Antibody Fv design against a DUF2087 domain-containing protein from Ignavibacteriota

Target sequence: MHDPSIPFELRRLLDTDGRIEYYPKKKKHLRPFIWRYLHSKIEEAVEYSESELNAIIRTWIAYDDYVTLRRDLFDHAYIDRAIDGSKYWKIAKSDSVL

Starting heavy (HC) and light (LC) chains, each numbered sequentially: VH: DVQLQESGPSLVKPSQTLSLTCSVTGDSRKSGFWSWIRKFPGNRLEYMGYVASLGITNYNPSLKSRISITRDTSKNQYYLDLNSVTTEDTATYYCANLSGNYWGQGTLVTVSA VL: DIVLTQSPATLSVTPGNSVSLSCRASQSVDRNLHWYQQKSHESPRLLIKYASTLESGIPSRFRGRGRGTRFRLSINSVETEDFGMYFCQQDYNNHHTFGGGTKLEIK

Predicted complex (target, then binder):
């Protein structure tokens, strides 16, 4: 059962296990709902390897291409990384679950 | 900095549950991914699974009906439970944080009647 | 799942000579392939991460290369402390796996 607090826009993108079924290519206004959702699955104040961050993303998507979502999370300041890509971490947002 | 140590029984009878504890000390900024790996006689390594931050787990499919990996964040401890063991489960068990390159010393567990 | 096949199973070498170890993946792991050394009675030691990046504190005589399905670990001028087991490991997917290992022994 999905968390009933999940926005309607995101809920339509989730399977019964709470995984995102596809990454919208045309309806890009839906992507920020996905970014906030993934952000909520990342623990604050933890440094992750690239493989570990990928594992978090892979847990919550039902499709294979995690790379585009990871890039968008970085580009829109949901995650940050070391220049050499050796470490990733969550950027804290002013909202409690973003 | 980060130090890992396995503890638990060295001898377990067939059909029982093997329960091990990984105690972690040191820097709290490391990854929340905590793994169990075992080395069989004959030096083969097997990745058993992990528990990640927020309690998310992933298990080796060959073990998924018998394995549980859990975390107690208040004690900074991680646990392996392997149900219904057989002599084939005899191995040296390691806990590890692979991304930080931290390994416990390993603990030999023998499964015999 | 992703099977890692290491060859040879055993490699005998005289100290001072150079060697190369293979790891083949059953499907692409991109660069998510790591190399470990394990000596008797010790825990595994990370040598190379992400196919070619030398871990801090590891001698430069170790070199990794490869991408996709074929990877190699090279050791230039093997030293006596280098003898032991060598494993490749992938974390491309959430179901991590190890190769079967190569034993490096003195000739």
């Amino acid at each position: 059962m999905h968390d009933p607090s999940i926005p309607f826009e995101l809920r339509r993108l989730l399977d019964t296990d709470g995984r995102i079924e596809y990454y919208p290519k045309k309806k890009k206004h839906l992507r920020p709902f996905i970014w906030r959702y993934l952000h909520s699955k990342i623990e604050e104040a933890v440094e992750y390897s690239e493989s570990e961050l990928n594992a978090i993303i892979r847990t919550w998507i039902a499709y294979d291409d995690y790379v585009t979502l990871r890039r968008d999370l970085f580009d829109h300041a949901y995650i940050d990384r070391a220049i050499d890509g050796s470490k990733y971490w969550k950027i804290a947002k002013s909202d409690s679950v973003l | 900095d980060v130090q890992l140590q396995e503890s638990g029984p060295s001898l377990v009878k067939p059909s029982q549950t093997l329960s091990l504890t990984c105690s972690v000390t040191g820097d709290s900024r490391k990854s929340g991914f905590w793994s169990w790996i075992r080395k069989f006689p004959g030096n083969r390594l097997e990745y058993m699974g992990y528990v990640a931050s927020l309690g998310i787990t992933n298990y080796n499919p060959s073990l998924k009906s018998r394995i549980s990996i859990t975390r107690d964040t208040s004690k900074n401890q991680y646990y392996l439970d392997l149900n219904s063991v057989t002599t084939e489960d005899t191995a040296t068990y390691y806990c590890a944080n692979l991304s930080g390159n931290y390994w416990g010393q390993g603990t030999l567990v023998t499964v015999s009647a | 799942d992703i099977v890692l096949t290491q060859s040879p199973a055993t490699l005998s070498v005289t100290p001072g000579n150079s060697v190369s170890l293979s790891c083949r993946a059953s499907q692409s792991v991109d660069r998510n392939l790591h190399w470990y050394q394990q000596k008797s009675h010790e825990s595994p030691r990370l040598l190379i991460k992400y196919a070619s990046t030398l871990e801090s504190g590891i001698p430069s005589r170790f070199r990794g290369r490869g991408r996709g399905t074929r990877f190699r670990l090279s050791i230039n001028s093997v030293e006596t402390e280098d003898f032991g087991m060598y494993f490749c490991q992938q974390d491309y997917n959430n179901h991590h796996t190890f190769g079967g290992g190569t034993k490096l022994e003195i000739k």

The structures and binding effects described here are inferred by computation, not observed.

1. Binding is evaluated for HC F33W with LC N94S, which is predicted to hurt it badly. In the parent sequence, HC Phe33 (CDR-H1) packs against target Tyr48, Glu52, Ala55 and Ile56, and LC Asn94 (CDR-L3) hydrogen-bonds to the Ala55 backbone. The candidate cannot be placed reliably, so neither mutation can be singled out. Both are dropped.

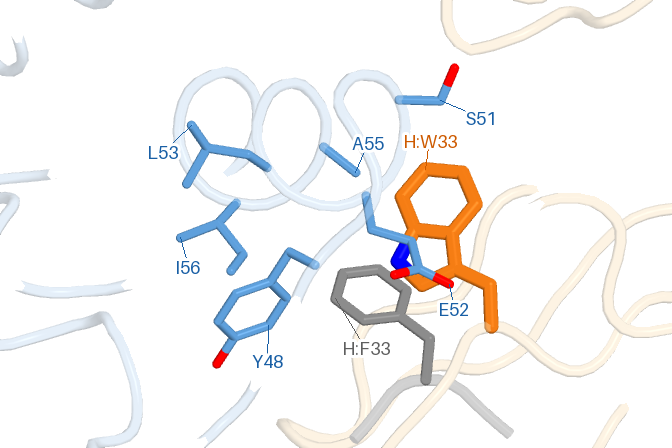
HC F33W near target Tyr48, Glu52, Ala55 and Ile56, with the old side chain in gray, the new one in orange and target residues in blue. Here and below, any dashes link polar atoms that lie close in one sampled model; the text goes by what most predictions agree on, which may be fewer bonds.

2. All told, the variant with HC S99V and LC Y92V is predicted to bind far more weakly. HC Ser99 (CDR-H3) hydrogen-bonds to target Glu52, which a valine side chain cannot do, while LC Tyr92 reaches target Arg58 through its backbone. No dependable binding mode emerges, and the parent sequence stays.

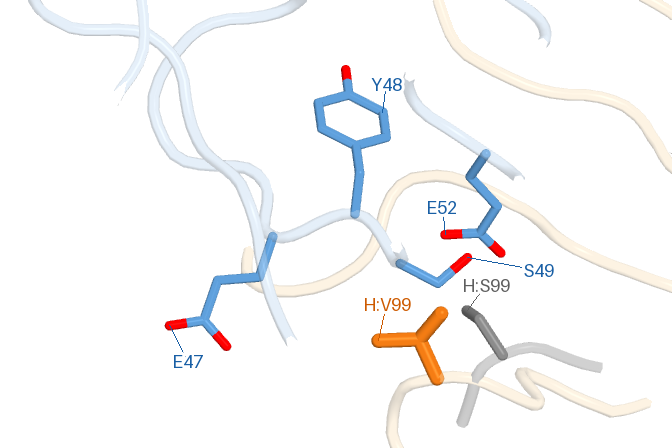
HC S99V beside target Ser49 and Glu52.

3. The predicted effect of HC S53F/I56F on binding is unfavorable. In CDR-H2, HC Ser53 hydrogen-bonds to target Glu43 and HC Ile56 rests against target Trp60. Losing the hydroxyl and adding two rings may both cost something, but the candidate's position is too uncertain to tell. It is set aside.

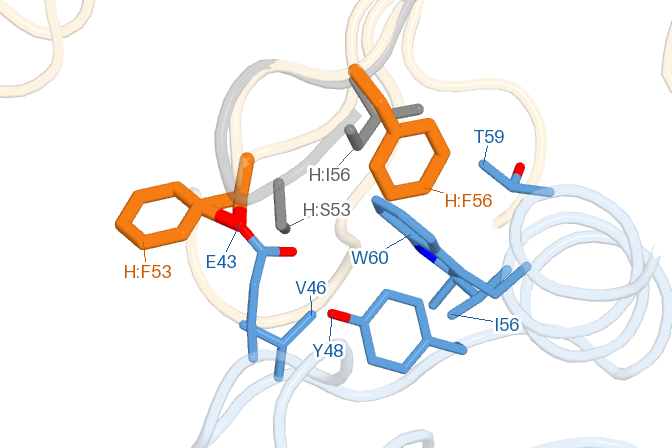
HC S53F/I56F near target Glu43, Tyr48, Thr59 and Trp60.

4. HC I56P/S99V is evaluated next and is predicted to hurt binding. Proline restricts the backbone where HC Ile56 meets target Trp60, and valine again removes the hydroxyl that bonds to target Glu52. As in candidate 2, which shares S99V, there is no trustworthy complex to inspect. Neither mutation is kept.

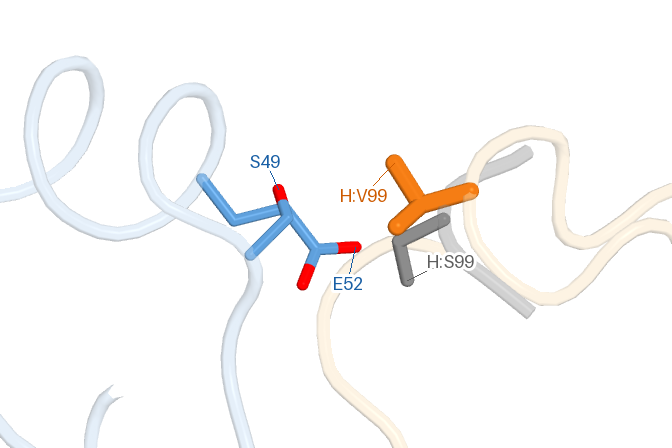
HC S99V with target Ser49 and Glu52.

5. Overall, the LC Y50L/N93S variant is expected to bind about as well as the parent sequence. LC Tyr50 (CDR-L2) hydrogen-bonds to the side chain and backbone of target Ser51. Leucine holds no lasting contact, and LC Asn32 also loses its bond to Ser51. LC position 93 only brushes target Arg58 either way. The contacts do not explain why these losses are tolerated, and the parent sequence stays.

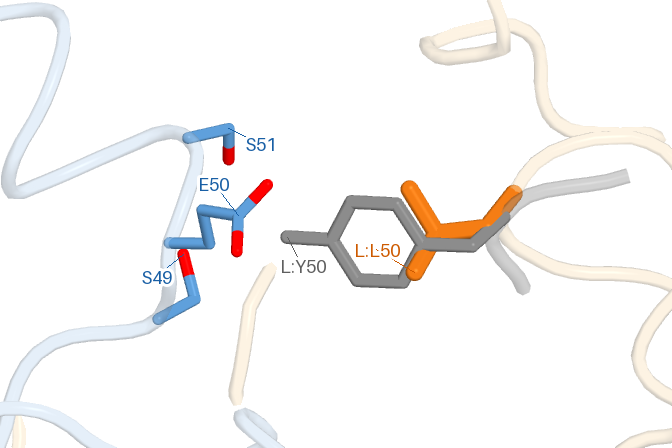
LC Y50L near target Ser49, Glu50 and Ser51.

6. For HC R29Y/L54G, the computed effect on binding is strongly unfavorable. HC Arg29 pairs backbone to backbone with target Glu47, and HC Leu54 packs against target Lys41. The mutations remove a positive charge near an acidic loop and a packing side chain, but without a reliable structure either explanation is tentative. Both are dropped.

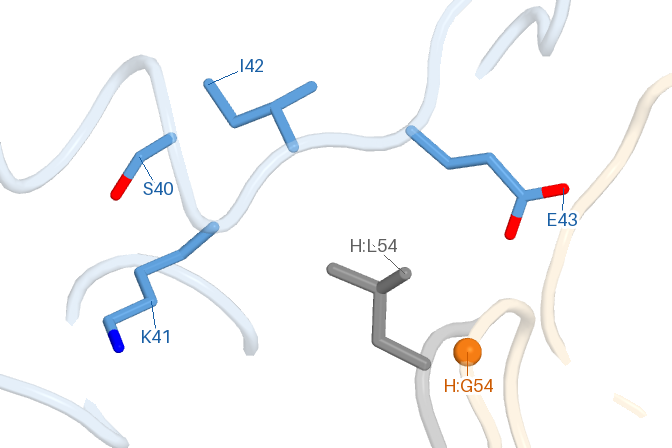
HC L54G near target Lys41, Ile42 and Glu43.

7. Binding is evaluated for HC K30R with LC N94G, which is predicted neither to help nor to hurt. HC Lys30 grazes target Val46 and Glu47, whereas arginine lies near the like charge of target Lys87. Glycine gives up the LC Asn94 contacts with target Ala55, but LC Asn93 gains a hydrogen bond to target Arg58, perhaps compensating. The parent sequence is unchanged.

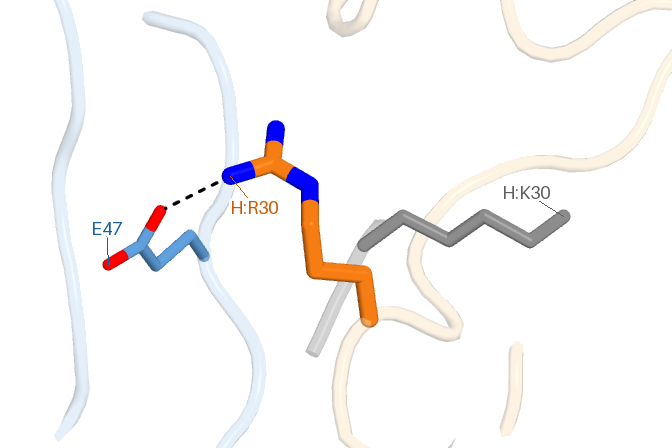
HC K30R beside target Glu47.

8. Taken together, HC Y50H/L54F/S99Y is predicted to bind more weakly. HC His50 loses tyrosine's faint contact with target Ala55, while HC Phe54 packs on target Ile42 as well as Lys41. HC Tyr99 lies against target Ser51 and Glu52 without serine's hydrogen bond, and LC Asp91 stops packing on Ser51. The new packing apparently fails to repay these losses, and the candidate is discarded.

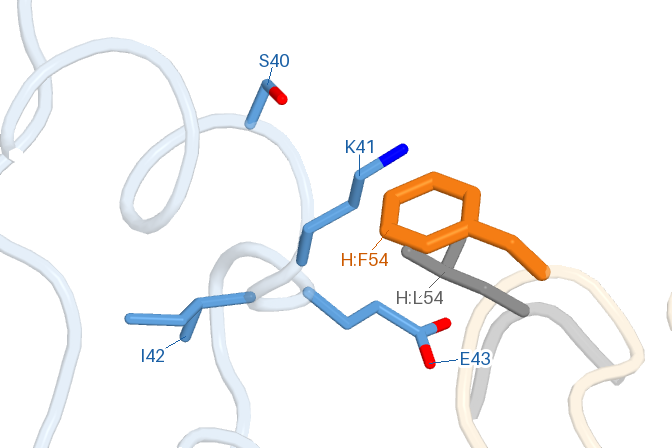
HC L54F near target Lys41 and Ile42.

9. The predicted effect of HC G32S with LC N32Q is favorable. HC Ser32 packs against target Tyr48, which glycine hardly reaches. In CDR-L1, the longer amide of LC Gln32 keeps the hydrogen bond to target Ser51 and adds one to Asn54. LC Tyr50 gains packing on Ser51, though HC Ser31 loses its bond to target Glu52. Both small extensions plausibly close gaps, and this becomes the parent sequence.

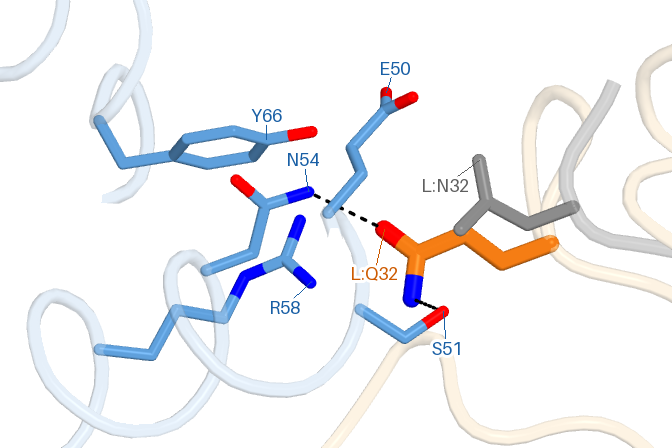
LC N32Q near target Glu50, Ser51 and Asn54.

10. HC R29K/F33L with LC Y92E is evaluated and is predicted to help binding. HC Arg29 by now only skims the target, whereas lysine forms a salt bridge with target Glu43 and a backbone bond with Glu47. HC Leu33 packs on target Tyr48, Glu52 and Ile56, missing Ala55, and bonds to Glu52 through its backbone. LC Glu92 keeps the backbone bond to target Arg58 and adds a salt bridge.

Nearby, HC Lys30 pairs with target Glu47, and HC Ser31 and Ser32 bond to Glu52, while HC Ser99 loses Glu52 and HC Ser53 loses a bond to Tyr48. Better charge matching is a likely reason for the gain, and all three mutations enter the parent sequence.

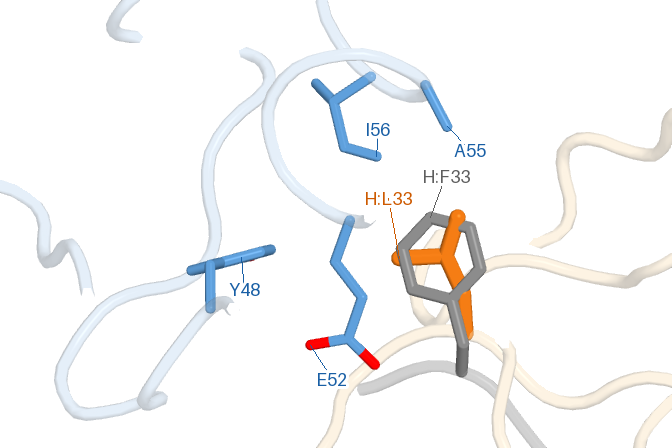
HC F33L among target Tyr48, Glu52, Ala55 and Ile56.

11. All told, the HC K29R/S32G variant is predicted to bind more weakly. These reversions remove the bonds from HC Lys29 to target Glu43 and Glu47, along with the hold of HC Ser32 on Tyr48 and Glu52. The HC Lys30 salt bridge goes too, despite gains at HC Ser99 and LC Asn94. Since arginine preserves the charge, loop geometry probably matters as well. Neither reversion is kept.

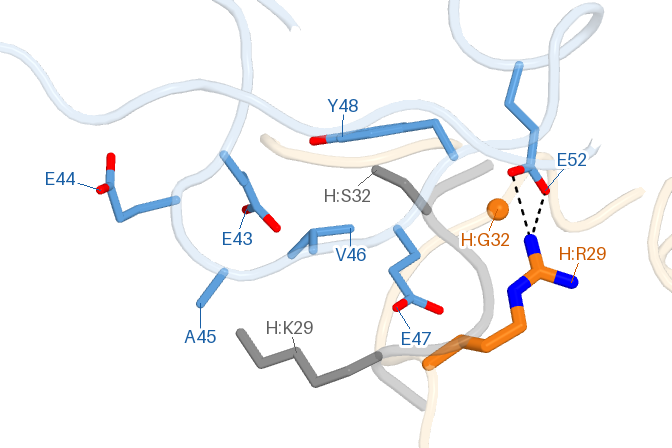
HC K29R/S32G near target Glu43, Glu47, Tyr48 and Glu52.

12. The computed effect of HC K30S/Y50A/L98T on binding is strongly unfavorable. In the parent sequence, HC Lys30 forms a salt bridge with target Glu47, HC Tyr50 packs on Ala55, and HC Leu98 packs on Ser51 and Glu52. Shortening all three probably strips away too much contact, although no convincing complex is obtained. The candidate is dropped.

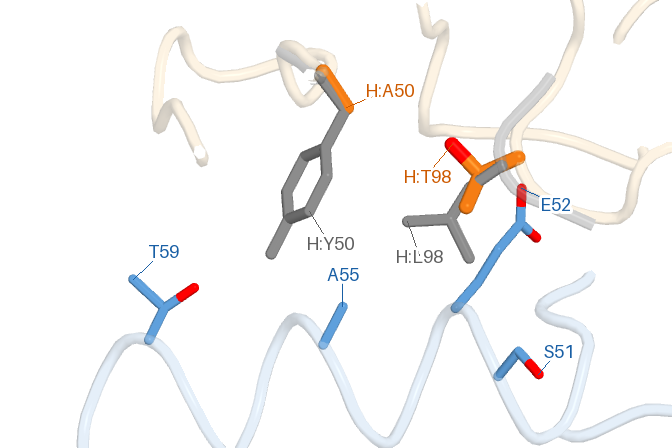
HC L98T/Y50A near target Ser51, Glu52 and Ala55, with the variant laid onto the parent sequence's pose.

13. Binding is evaluated for HC S31K/L33F, which is predicted to improve it. HC Lys31 gives up serine's bond to target Glu52 and only grazes Val46, while HC Phe33 covers Ala55 as well as Tyr48, Glu52 and Ile56. HC Ser99 regains Glu52, and the backbone bond with target Glu47 shifts from HC Lys29 to Lys30. HC Ser32 loses its Glu52 bond and HC Tyr50 its Ala55 packing. The ring's fuller coverage may help, as may extra positive charge near the acidic loop. This is the new parent sequence.

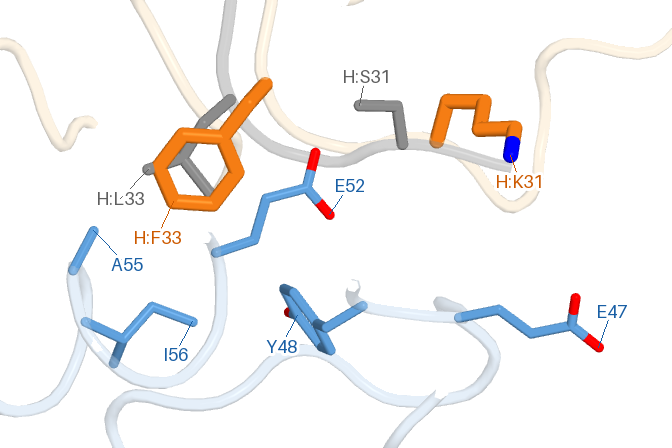
HC L33F/S31K near target Glu47, Tyr48, Glu52, Ala55 and Ile56.

14. On balance, the variant with HC K30N and LC N94F is expected to bind more weakly. HC Asn30 retains the backbone bond with target Glu47 but loses lysine's packing and salt bridge. LC Phe94 touches target Arg58 but, unlike asparagine, not Ala55. The lost charge pair is a plausible cause, and the parent sequence stays.

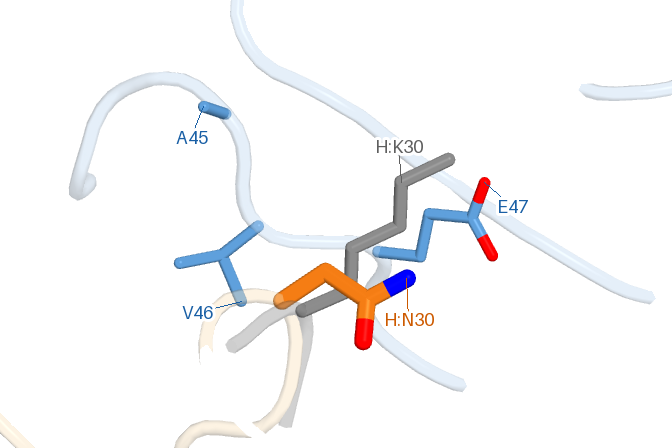
HC K30N beside target Val46 and Glu47.

15. For HC L54N with LC Q32E/N93S, the predicted effect is unfavorable. HC Asn54 leaves target Lys41 for Glu43. LC Gln32 hydrogen-bonds to target Glu50 and Ser51, whereas glutamate puts a negative charge beside Glu50, probably repelling it. LC Tyr50 also loses Glu50 contacts, and LC position 93 remains marginal. Scattered gains, including an HC Ser32 bond to Glu43, do not appear to compensate, so nothing is kept.

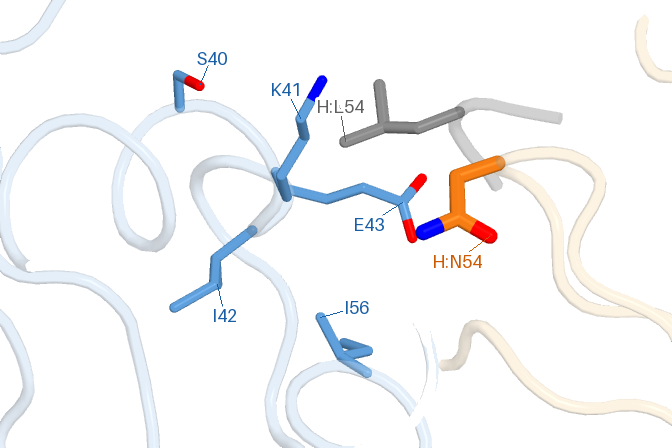
HC L54N near target Lys41 and Glu43.

16. HC L54N with LC E92Y/N93S is evaluated and is predicted to hurt binding greatly. HC Asn54 again leaves target Lys41, and LC Ser93 makes no lasting contact. LC Tyr92 merely packs on target Arg58, losing glutamate's salt bridge and backbone bond there and its hydrogen bond to target Tyr66. LC Gln32 gains a bond to target Asn54. Candidate 15 shares the other two mutations, which suggests that E92Y costs more than Q32E. The parent sequence stands.

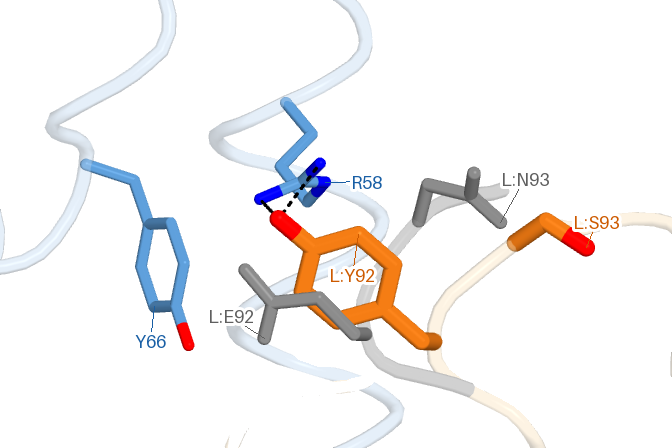
LC E92Y/N93S near target Arg58 and Tyr66.

17. All told, the HC F33Y/L54K variant is predicted to bind far more weakly. Tyrosine adds a hydroxyl where HC Phe33 meets a largely nonpolar target patch, and lysine brings a like charge to where HC Leu54 packs on target Lys41. Either could be harmful, but the binding mode is unresolved. Both are dropped.

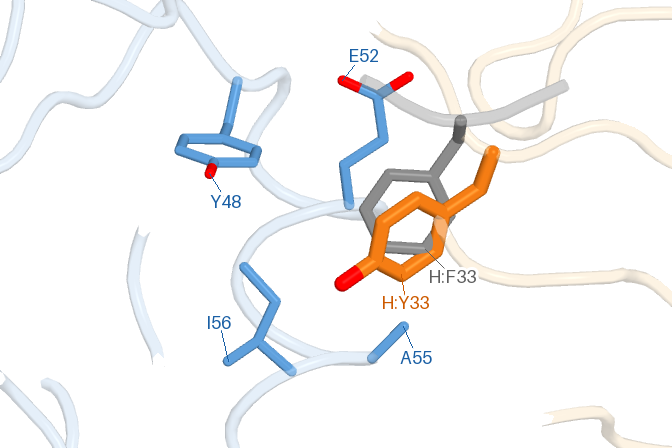
HC F33Y among target Tyr48, Glu52, Ala55 and Ile56.

18. The computed effect of HC F33W with LC Y50M is strongly unfavorable. HC Trp33 touches the same target residues as phenylalanine. LC Met50 loses tyrosine's hydrogen bonds to target Glu50 and Ser51, and HC Ser99 stops packing on Glu52, though some packing appears elsewhere. The lost bonds may matter, but LC Y50L is tolerated in an earlier parent sequence and F33W also fares poorly in candidate 1, so the cause stays open. Neither mutation is kept.

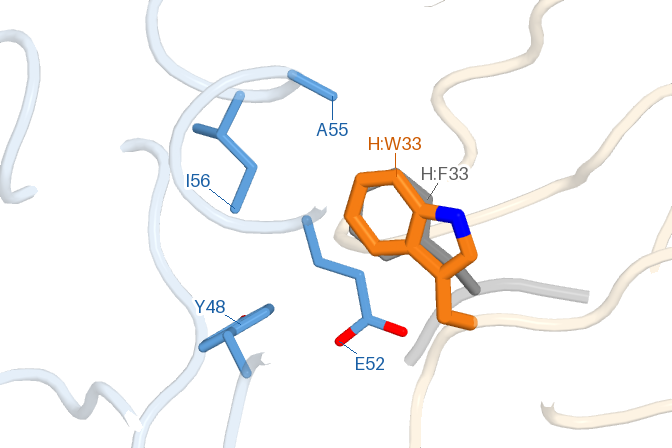
HC F33W among target Tyr48, Glu52, Ala55 and Ile56.

The best design is candidate 13, carrying HC R29K/S31K/G32S and LC N32Q/Y92E. It has a confidently modelled interface and is predicted to bind far better than the starting antibody.

Final sequence: VH: DVQLQESGPSLVKPSQTLSLTCSVTGDSKKKSFWSWIRKFPGNRLEYMGYVASLGITNYNPSLKSRISITRDTSKNQYYLDLNSVTTEDTATYYCANLSGNYWGQGTLVTVSA VL: DIVLTQSPATLSVTPGNSVSLSCRASQSVDRQLHWYQQKSHESPRLLIKYASTLESGIPSRFRGRGRGTRFRLSINSVETEDFGMYFCQQDENNHHTFGGGTKLEIK

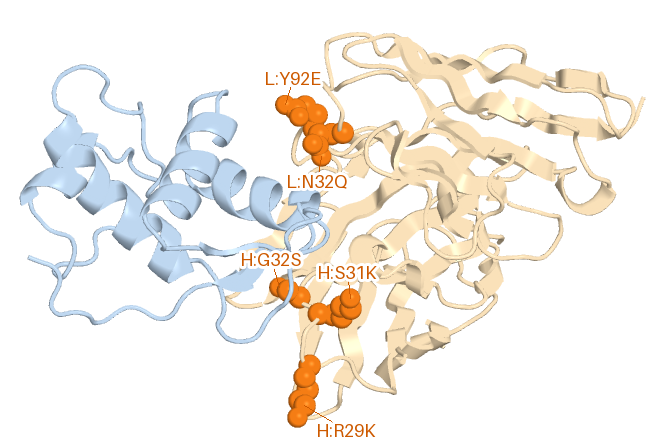
The final complex, with the target in pale blue, the binder in pale orange and side chains that differ from the start as orange spheres.

The predictions favor a binder that combines central packing with matched charges around it, though mutations always come in groups and single-position preferences are inferred. At the center, HC Phe33 covers target Tyr48, Glu52, Ala55 and Ile56, with HC Ser32 against Tyr48 and HC Leu54 against Lys41. Leucine is workable at HC 33, but every candidate with tryptophan or tyrosine there fares much worse.

The target's charges appear to want opposite partners: HC Lys30 for Glu47, LC Arg31 for Glu50, and LC Glu92 for Arg58, with an added bond to Tyr66. Lysine also seems preferable to arginine at HC 29. Small hydroxyl side chains at HC 53 and 99 suit target Glu43 and Glu52, while LC Gln32, Tyr50 and Asp91 supply hydrogen bonds around target Ser51. The predictions argue against an acid at LC 32, an uncharged residue at HC 30, a return to tyrosine at LC 92, and replacing HC Leu54 or trading either of those serines for a larger, more hydrophobic side chain.